Student: How does a small helical binder grip a surface made largely of leucines and aromatic rings, with charged residues around its edge?

Tutor: That is the problem posed by this ArnR1-like winged helix-turn-helix domain-containing protein from Methanomicrobiales. Burying oily side chains generally pays, provided their shapes fit. All structures and binding effects here are computed, not measured in a laboratory.

Student: The target is: MSGRRTAFEIYWEILVFCRTPQSFTAIINRCDLNSKTGQEYLRFLVEKGYIVEVAEGDRIRYVATERAGEYTALFSSLYRKLFDAPPRFKL

The starting minibinder, 84 residues long, is: GKKEDEKYKKLEEQLEEVLELYVKLYKLLNGDNITEEDIEEFEGLAVEFAKKYFKKYVGKYDPKKGKRIKKNVREKLKKLLKKQ

Here is the predicted structure of the unmutated complex.
Amino acid sequence: MSGRRTAFEIYWEILVFCRTPQSFTAIINRCDLNSKTGQEYLRFLVEKGYIVEVAEGDRIRYVATERAGEYTALFSSLYRKLFDAPPRFKL
Amino acid sequence: GKKEDEKYKKLEEQLEEVLELYVKLYKLLNGDNITEEDIEEFEGLAVEFAKKYFKKYVGKYDPKKGKRIKKNVREKLKKLLKKQ
């Protein structure tokens, strides 16, 4: 019952937000993360194949893969079971 | 009474569905490895679900049944994470 999100909630936020290509800065701002934590979550998600890095000129964009859909569907089912409501962004 | 016992049986069925979903989600991210911290996190979620369900459908939280549920959740969680 603390105000802190679990890692599962943070993964859900990142993967939903990245259904469209997003910059690192946009992700940490949308998901209320500091740069260190954001880097760690993104590194993990890229390593597991839930996000791909896409080069766009000199910039890197992050895009959720189709595999991310399996995660977000399962998490939403669990969240609805626990809280009788869909998951929501903190912000 | 007998009606409360049926509601607790339904709670246990709902809790098993929650645990199965959570194990699937966990394995999707982490594979079959578990830590004691992961088990404690799962137990916390299961206890919060049980408290919510007791208040909503039974009317009040019974600490004796809550302790039994926490113990059962831990046993089932270890089985699901280690075997399937």

I'll call the best design so far the template. Mutated residues are always the binder's, and the residues they touch are the target's.

Trial 1 makes Tyr26Leu, Leu29Met, Asn30Lys and Glu43Lys. Tyr26 grazes Phe8, Asn30 grazes Phe44, and Glu43 has no lasting contact. Leu29 sits among Phe8, Tyr11, Phe44, Tyr50 and Tyr71. What happens?

Tutor: Predicted binding is stronger, and this becomes the template. Leu26 packs against Phe8, Met29 keeps the same aromatic neighbours, and neither new lysine holds a contact. The binder's Lys52 loses its packing and backbone hydrogen bond with the target's Phe83. A closer fit around Phe8 may explain the gain, but no mutation is isolated.

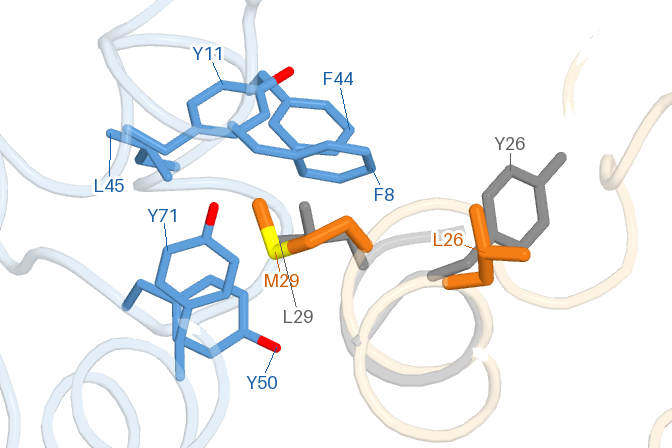
Leu29Met and Tyr26Leu near Phe8, Tyr11 and Tyr71, with old side chains gray, new ones orange and target residues blue. Only one of the repeated predictions is pictured each time, with dashes for its possible hydrogen bonds; some don't hold up in repeat predictions, and the text doesn't count them.

Student: Trial 2 pairs Leu25Pro with Phe49Tyr. Leu25, in the first helix, touches Phe8, Tyr71 and Phe75; Phe49, in the second, touches Lys81 and Leu82.

Tutor: Computed binding goes down sharply, and no reliable pose emerges. Proline lacks the backbone hydrogen a helix needs, so it probably distorts the main binding helix.

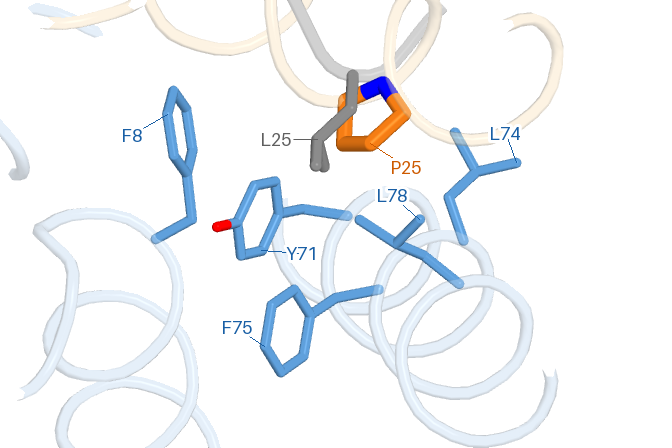
Leu25Pro beside Phe8, Tyr71 and Phe75.

Student: What about Leu21Phe and Tyr22Phe in trial 3? Leu21 rests on Ser77 and Leu78, and Tyr22 on Leu78.

Tutor: The variant comes out far behind in the prediction. Its placement is uncertain, so there are no new contacts to read. A ring at 21 may be too bulky, though losing the hydroxyl at 22 could also matter.

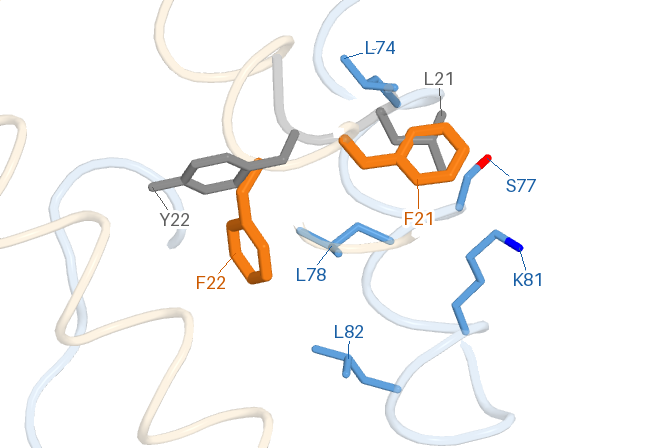
Leu21Phe and Tyr22Phe near Ser77 and Leu78.

Student: Trial 4 brings Leu21Trp, Leu25Trp and Phe49His. The leucines lie against Leu78 and the aromatic cluster respectively, and Phe49 against Leu82.

Tutor: It is predicted to bind much more weakly, without a dependable pose. Two tryptophans a turn apart plausibly hold the helix off the surface, while histidine makes position 49 more polar.

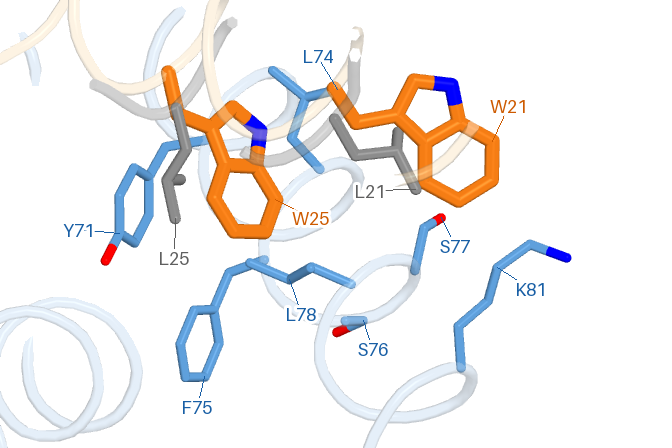
Leu25Trp and Leu21Trp, overlaid on the template's pose, near Tyr71, Phe75 and Leu78.

Student: Trial 5 has Glu17Pro, Lys24Glu and Lys52Gln. Glu17 forms a salt bridge with Lys81, and Lys24 leans on Leu74. Lys52 pairs with Asp84 and hydrogen-bonds to the backbone of Leu82.

Tutor: Predicted binding is far weaker, and the complex is poorly defined. A proline within the helix is an obvious suspect, but the charge changes could contribute.

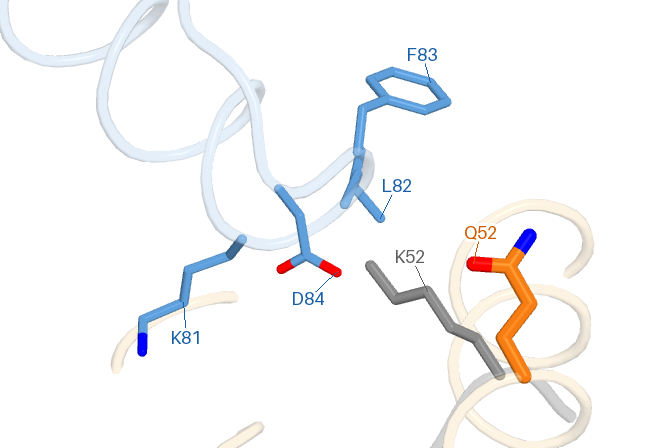
Lys52Gln, overlaid on the template's pose, near Leu82, Phe83 and Asp84.

Student: In trial 6, Leu28Lys accompanies Lys52His. Leu28 packs against Glu70 and Tyr71, with a backbone hydrogen bond to Tyr50; Lys52 reaches Leu82 and Asp84. Could the new lysine pair with Glu70?

Tutor: Computed binding drops steeply, with no trustworthy pose to show such a pair. Lysine may cover Tyr71 less well than leucine, and histidine is shorter than lysine and mostly uncharged.

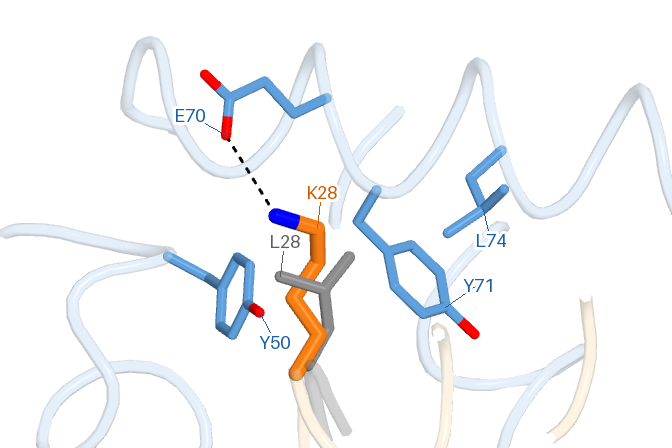
Leu28Lys near Tyr50, Glu70 and Tyr71.

Student: Trial 7 combines Leu21Phe, Lys24Ile and Leu28Ile, along the stripe touching Leu78, Leu74 and Tyr71. Does more hydrophobicity help?

Tutor: This design falls far behind in the prediction and finds no settled position. Shape may count for more than oiliness: isoleucine branches close to the backbone, and the ring at 21 is present again.

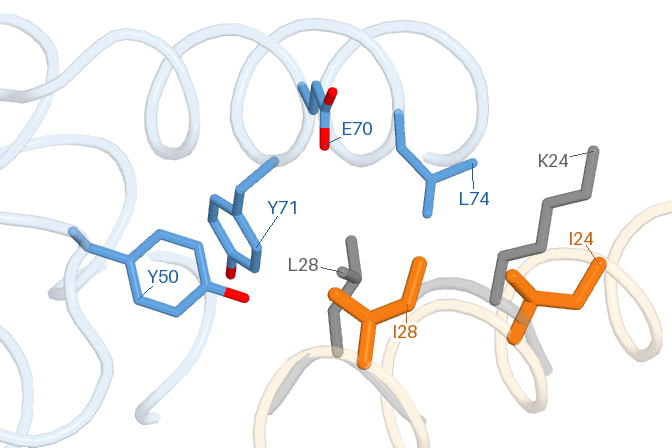
Leu28Ile and Lys24Ile near Glu70, Tyr71 and Leu74.

Student: Trial 8 makes Tyr22Val, Leu25Ala, Leu28Phe and Met29Thr. Tyr22 covers Leu78, and the others all meet Tyr71, with Leu25 and Met29 also on Phe8.

Tutor: Predicted binding is much weaker, and the docking is unresolved. Shrinking three side chains probably leaves gaps that a larger one at 28 cannot fill.

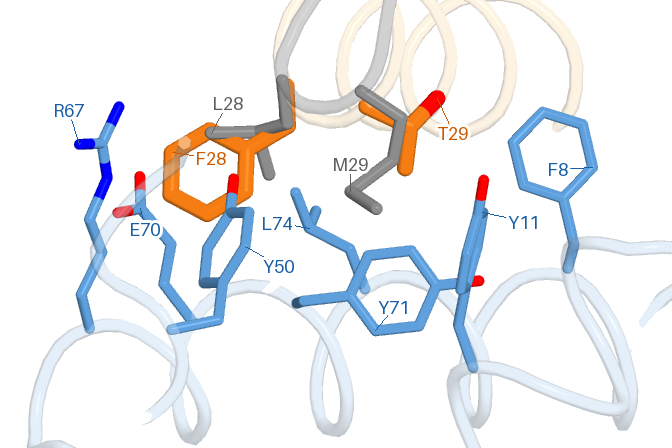
Met29Thr and Leu28Phe, overlaid on the template's pose, near Phe8, Tyr11 and Tyr71.

Student: And Lys24Glu, Leu25Ile and Phe49Tyr in trial 9? The old residues touch Leu74, the aromatic cluster, and Lys81 with Leu82, respectively.

Tutor: Computed binding goes down a long way, leaving no credible pose. Lys24Glu is the most drastic change chemically, reversing a charge and shortening the chain that lies on Leu74. It may be responsible, but this trial cannot separate the three.

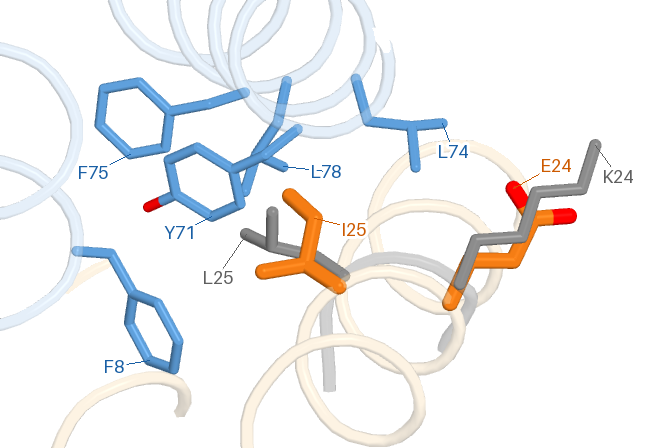
Leu25Ile and Lys24Glu near Tyr71, Leu74 and Phe75.

Student: Trial 10 is Glu17Ala with Leu21Phe. Glu17 pairs with Lys81, and Leu21 contacts Ser77 and Leu78.

Tutor: The variant is predicted to bind far more weakly, with no clear placement. Every design with Phe21 has fared badly, which suggests crowding there, although that mutation never appears alone.

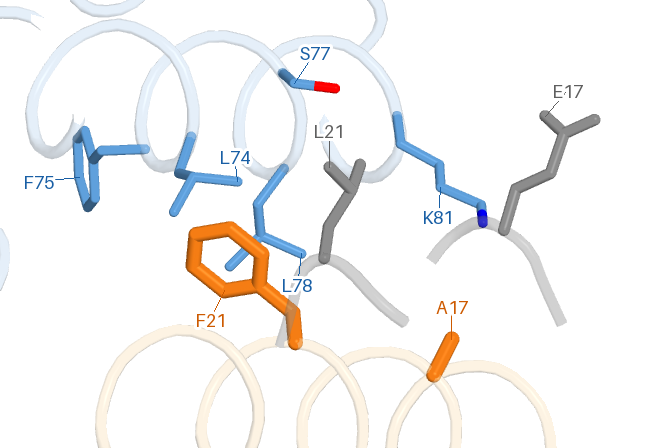
Leu21Phe and Glu17Ala near Ser77, Leu78 and Lys81.

Student: Trial 11 makes Lys7Ile and Glu12Asp, early in the first helix. Neither old residue keeps a contact with the target.

Tutor: Predicted binding is essentially unchanged, so the template stays. The new residues make no lasting contact either, which probably explains the indifference.

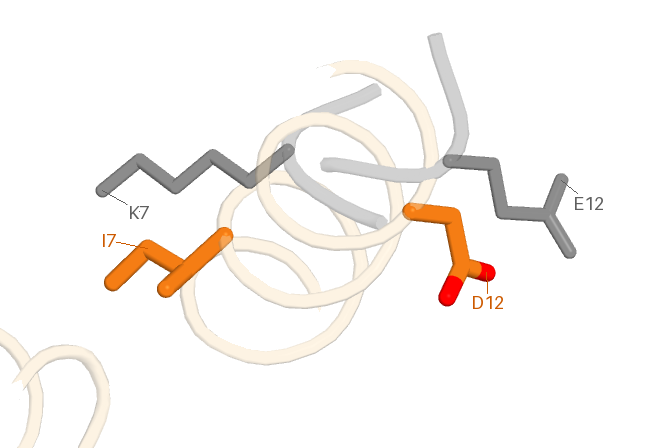
Lys7Ile and Glu12Asp, with no target residue close enough to draw.

Student: Trial 12 tries Leu28Phe, Met29Lys and Lys52Gln. Leu28 lies on Glu70 and Tyr71, Met29 among the aromatic rings, and Lys52 by Asp84.

Tutor: It comes out well behind in the prediction, lacking a reliable pose. Lysine resembles methionine in length, but burying its charge among those rings is likely costly. The other mutations may add to the loss.

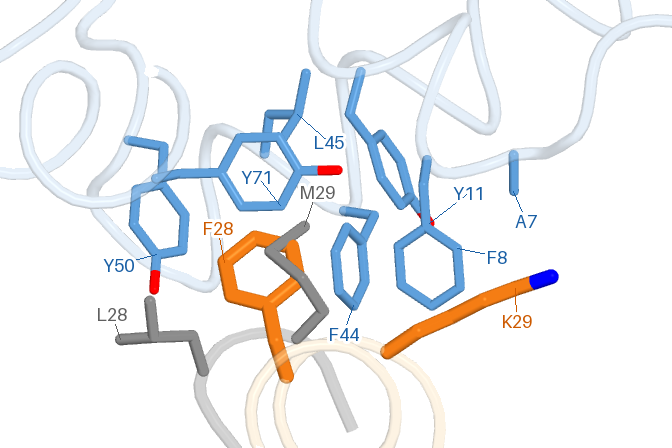
Met29Lys and Leu28Phe near Phe8, Tyr11, Tyr50 and Tyr71.

Student: Trial 13 has Glu17Ala, Val18Ile, Leu25Arg and Leu26Met. Glu17 and Val18 touch Lys81, Val18 also meets Leu82, and both leucines touch Phe8.

Tutor: Computed binding falls heavily, and the arrangement is uncertain. Arg25 seems the likeliest cause, since it would push a long, charged side chain into the hydrophobic centre.

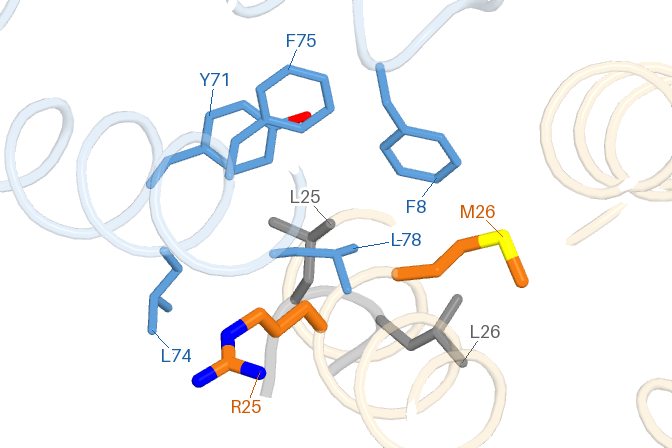
Leu25Arg and Leu26Met near Phe8, Tyr71 and Phe75.

Student: What of Glu17Leu and Tyr22His in trial 14? These replace the partner of Lys81 and a ring covering Leu78.

Tutor: Predicted binding is far weaker, with no convincing pose. The smaller, more polar histidine may shield Leu78 poorly, and leucine offers Lys81 no opposite charge. Their shares are unclear.

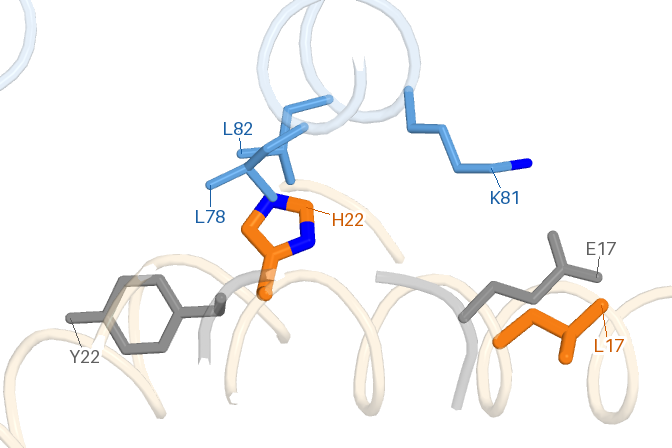
Tyr22His and Glu17Leu, overlaid on the template's pose, near Leu78 and Lys81.

Student: Trial 15 introduces Leu21His, Leu25Phe and Met29Tyr. Leu21 sits on Ser77 and Leu78, the others against Phe8 and Tyr71. Do rings suit an aromatic site?

Tutor: These are predicted to bind much more weakly, and no stable placement appears. Rigid rings perhaps cannot settle between the target's own as aliphatic chains do.

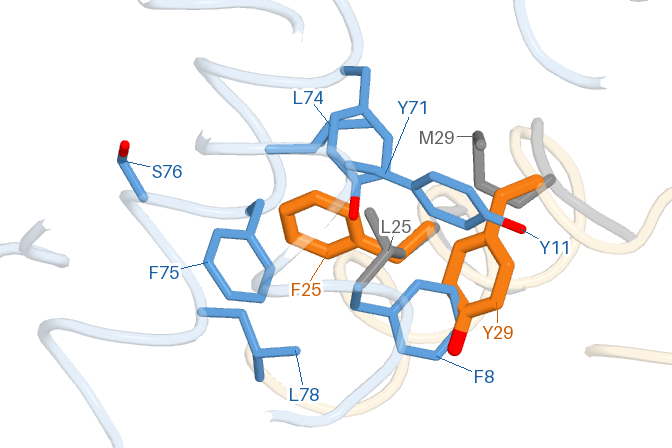
Met29Tyr and Leu25Phe, overlaid on the template's pose, near Phe8, Tyr11, Tyr71 and Phe75.

Student: Trial 16 makes Val18Met, Leu19Ala and Phe49Tyr. Val18 and Phe49 both touch Lys81 and Leu82, while Leu19 has no regular contact.

Tutor: Computed binding goes up, and all three mutations enter the template. Met18 keeps Lys81 and Leu82 and also reaches Leu78. Tyr49 retains only Leu82, and Ala19 stays out of contact. Methionine's reach is a plausible reason, though it is not isolated. Tyr49 is evidently acceptable here, so its companions are likelier culprits in trials 2 and 9.

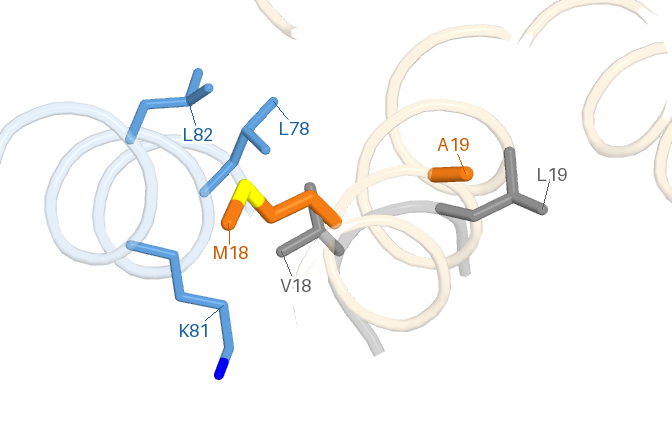
Val18Met and Leu19Ala near Leu78, Lys81 and Leu82.

Student: Trial 17 combines Tyr22Phe, Leu25Arg, Glu48Pro and Tyr49Trp. Tyr22 touches Leu78, Leu25 the aromatic cluster, and Tyr49 Leu82; Glu48 only brushes Met1.

Tutor: The design lands far behind in the prediction, its pose undetermined. Arginine again brings charge to the centre, and proline may disrupt the second helix; either could suffice.

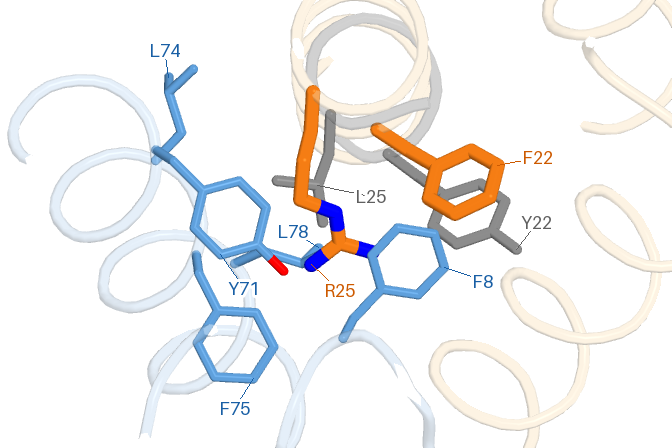
Leu25Arg and Tyr22Phe near Phe8, Phe75 and Leu78.

Student: Trial 18 pairs Glu17Asp with Leu25Ile. Glu17 has its salt bridge to Lys81, and Leu25 touches Phe8, Tyr71 and Phe75.

Tutor: It is predicted to bind more tightly and becomes the template. Ile25 keeps those rings and adds Leu74 and Leu78, while Asp17 has no persistent contact. The broader packing probably outweighs the lost salt bridge, though the mutations come together. This also strengthens the suspicion against Lys24Glu in trial 9.

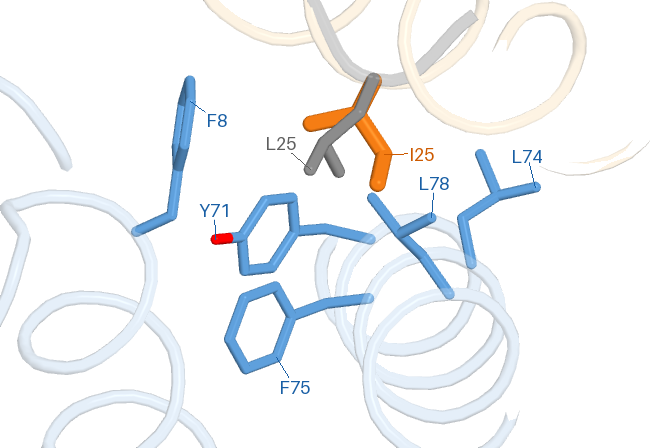
Leu25Ile among Phe8, Tyr71, Leu74, Phe75 and Leu78.

Student: Which design is best overall?

Tutor: That one, carrying the mutations of trials 1, 16 and 18. Its predicted binding is far stronger than the starting design's, and its interface is modelled with confidence.

Its sequence is: GKKEDEKYKKLEEQLEDMAELYVKILKLMKGDNITEEDIEEFKGLAVEYAKKYFKKYVGKYDPKKGKRIKKNVREKLKKLLKKQ

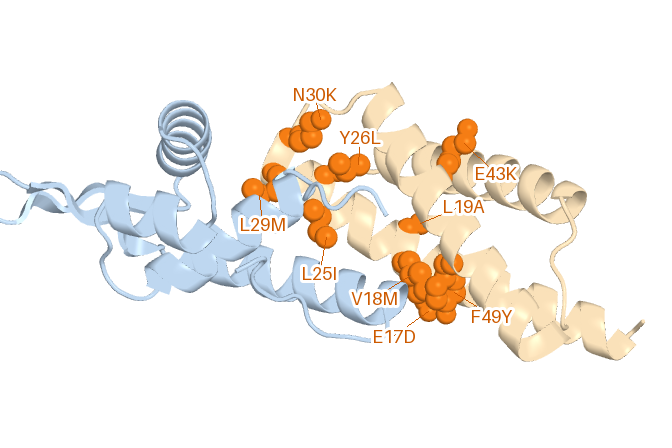
The final complex, with the target pale blue, the binder pale orange and side chains that differ from the start as orange spheres.

Student: So what does this target want from a binder?

Tutor: The predictions favor an unbroken helix presenting aliphatic side chains. On the binder, Ile25 lies at the centre, Leu26 covers the target's Phe8, and flexible Met29 fits among its Phe8, Tyr11, Tyr50 and Tyr71. Leu28 packs on the target's Glu70 and Tyr71 and hydrogen-bonds through its backbone to Tyr50.

Further along, the binder's Met18, Leu21 and Tyr22 surround the target's Leu78, and Lys24 lies on its Leu74. From the second helix, the binder's Leu45 and Tyr49 cover the target's Leu82. The salt bridge from position 17 appears dispensable.

The predictions disfavor helical prolines, rings at 21, 25, 28 or 29, charges at 25, 28 or 29, glutamate at 24, and shrinking the central side chains. Since these mutations come in groups, each warning is an inference from the pattern.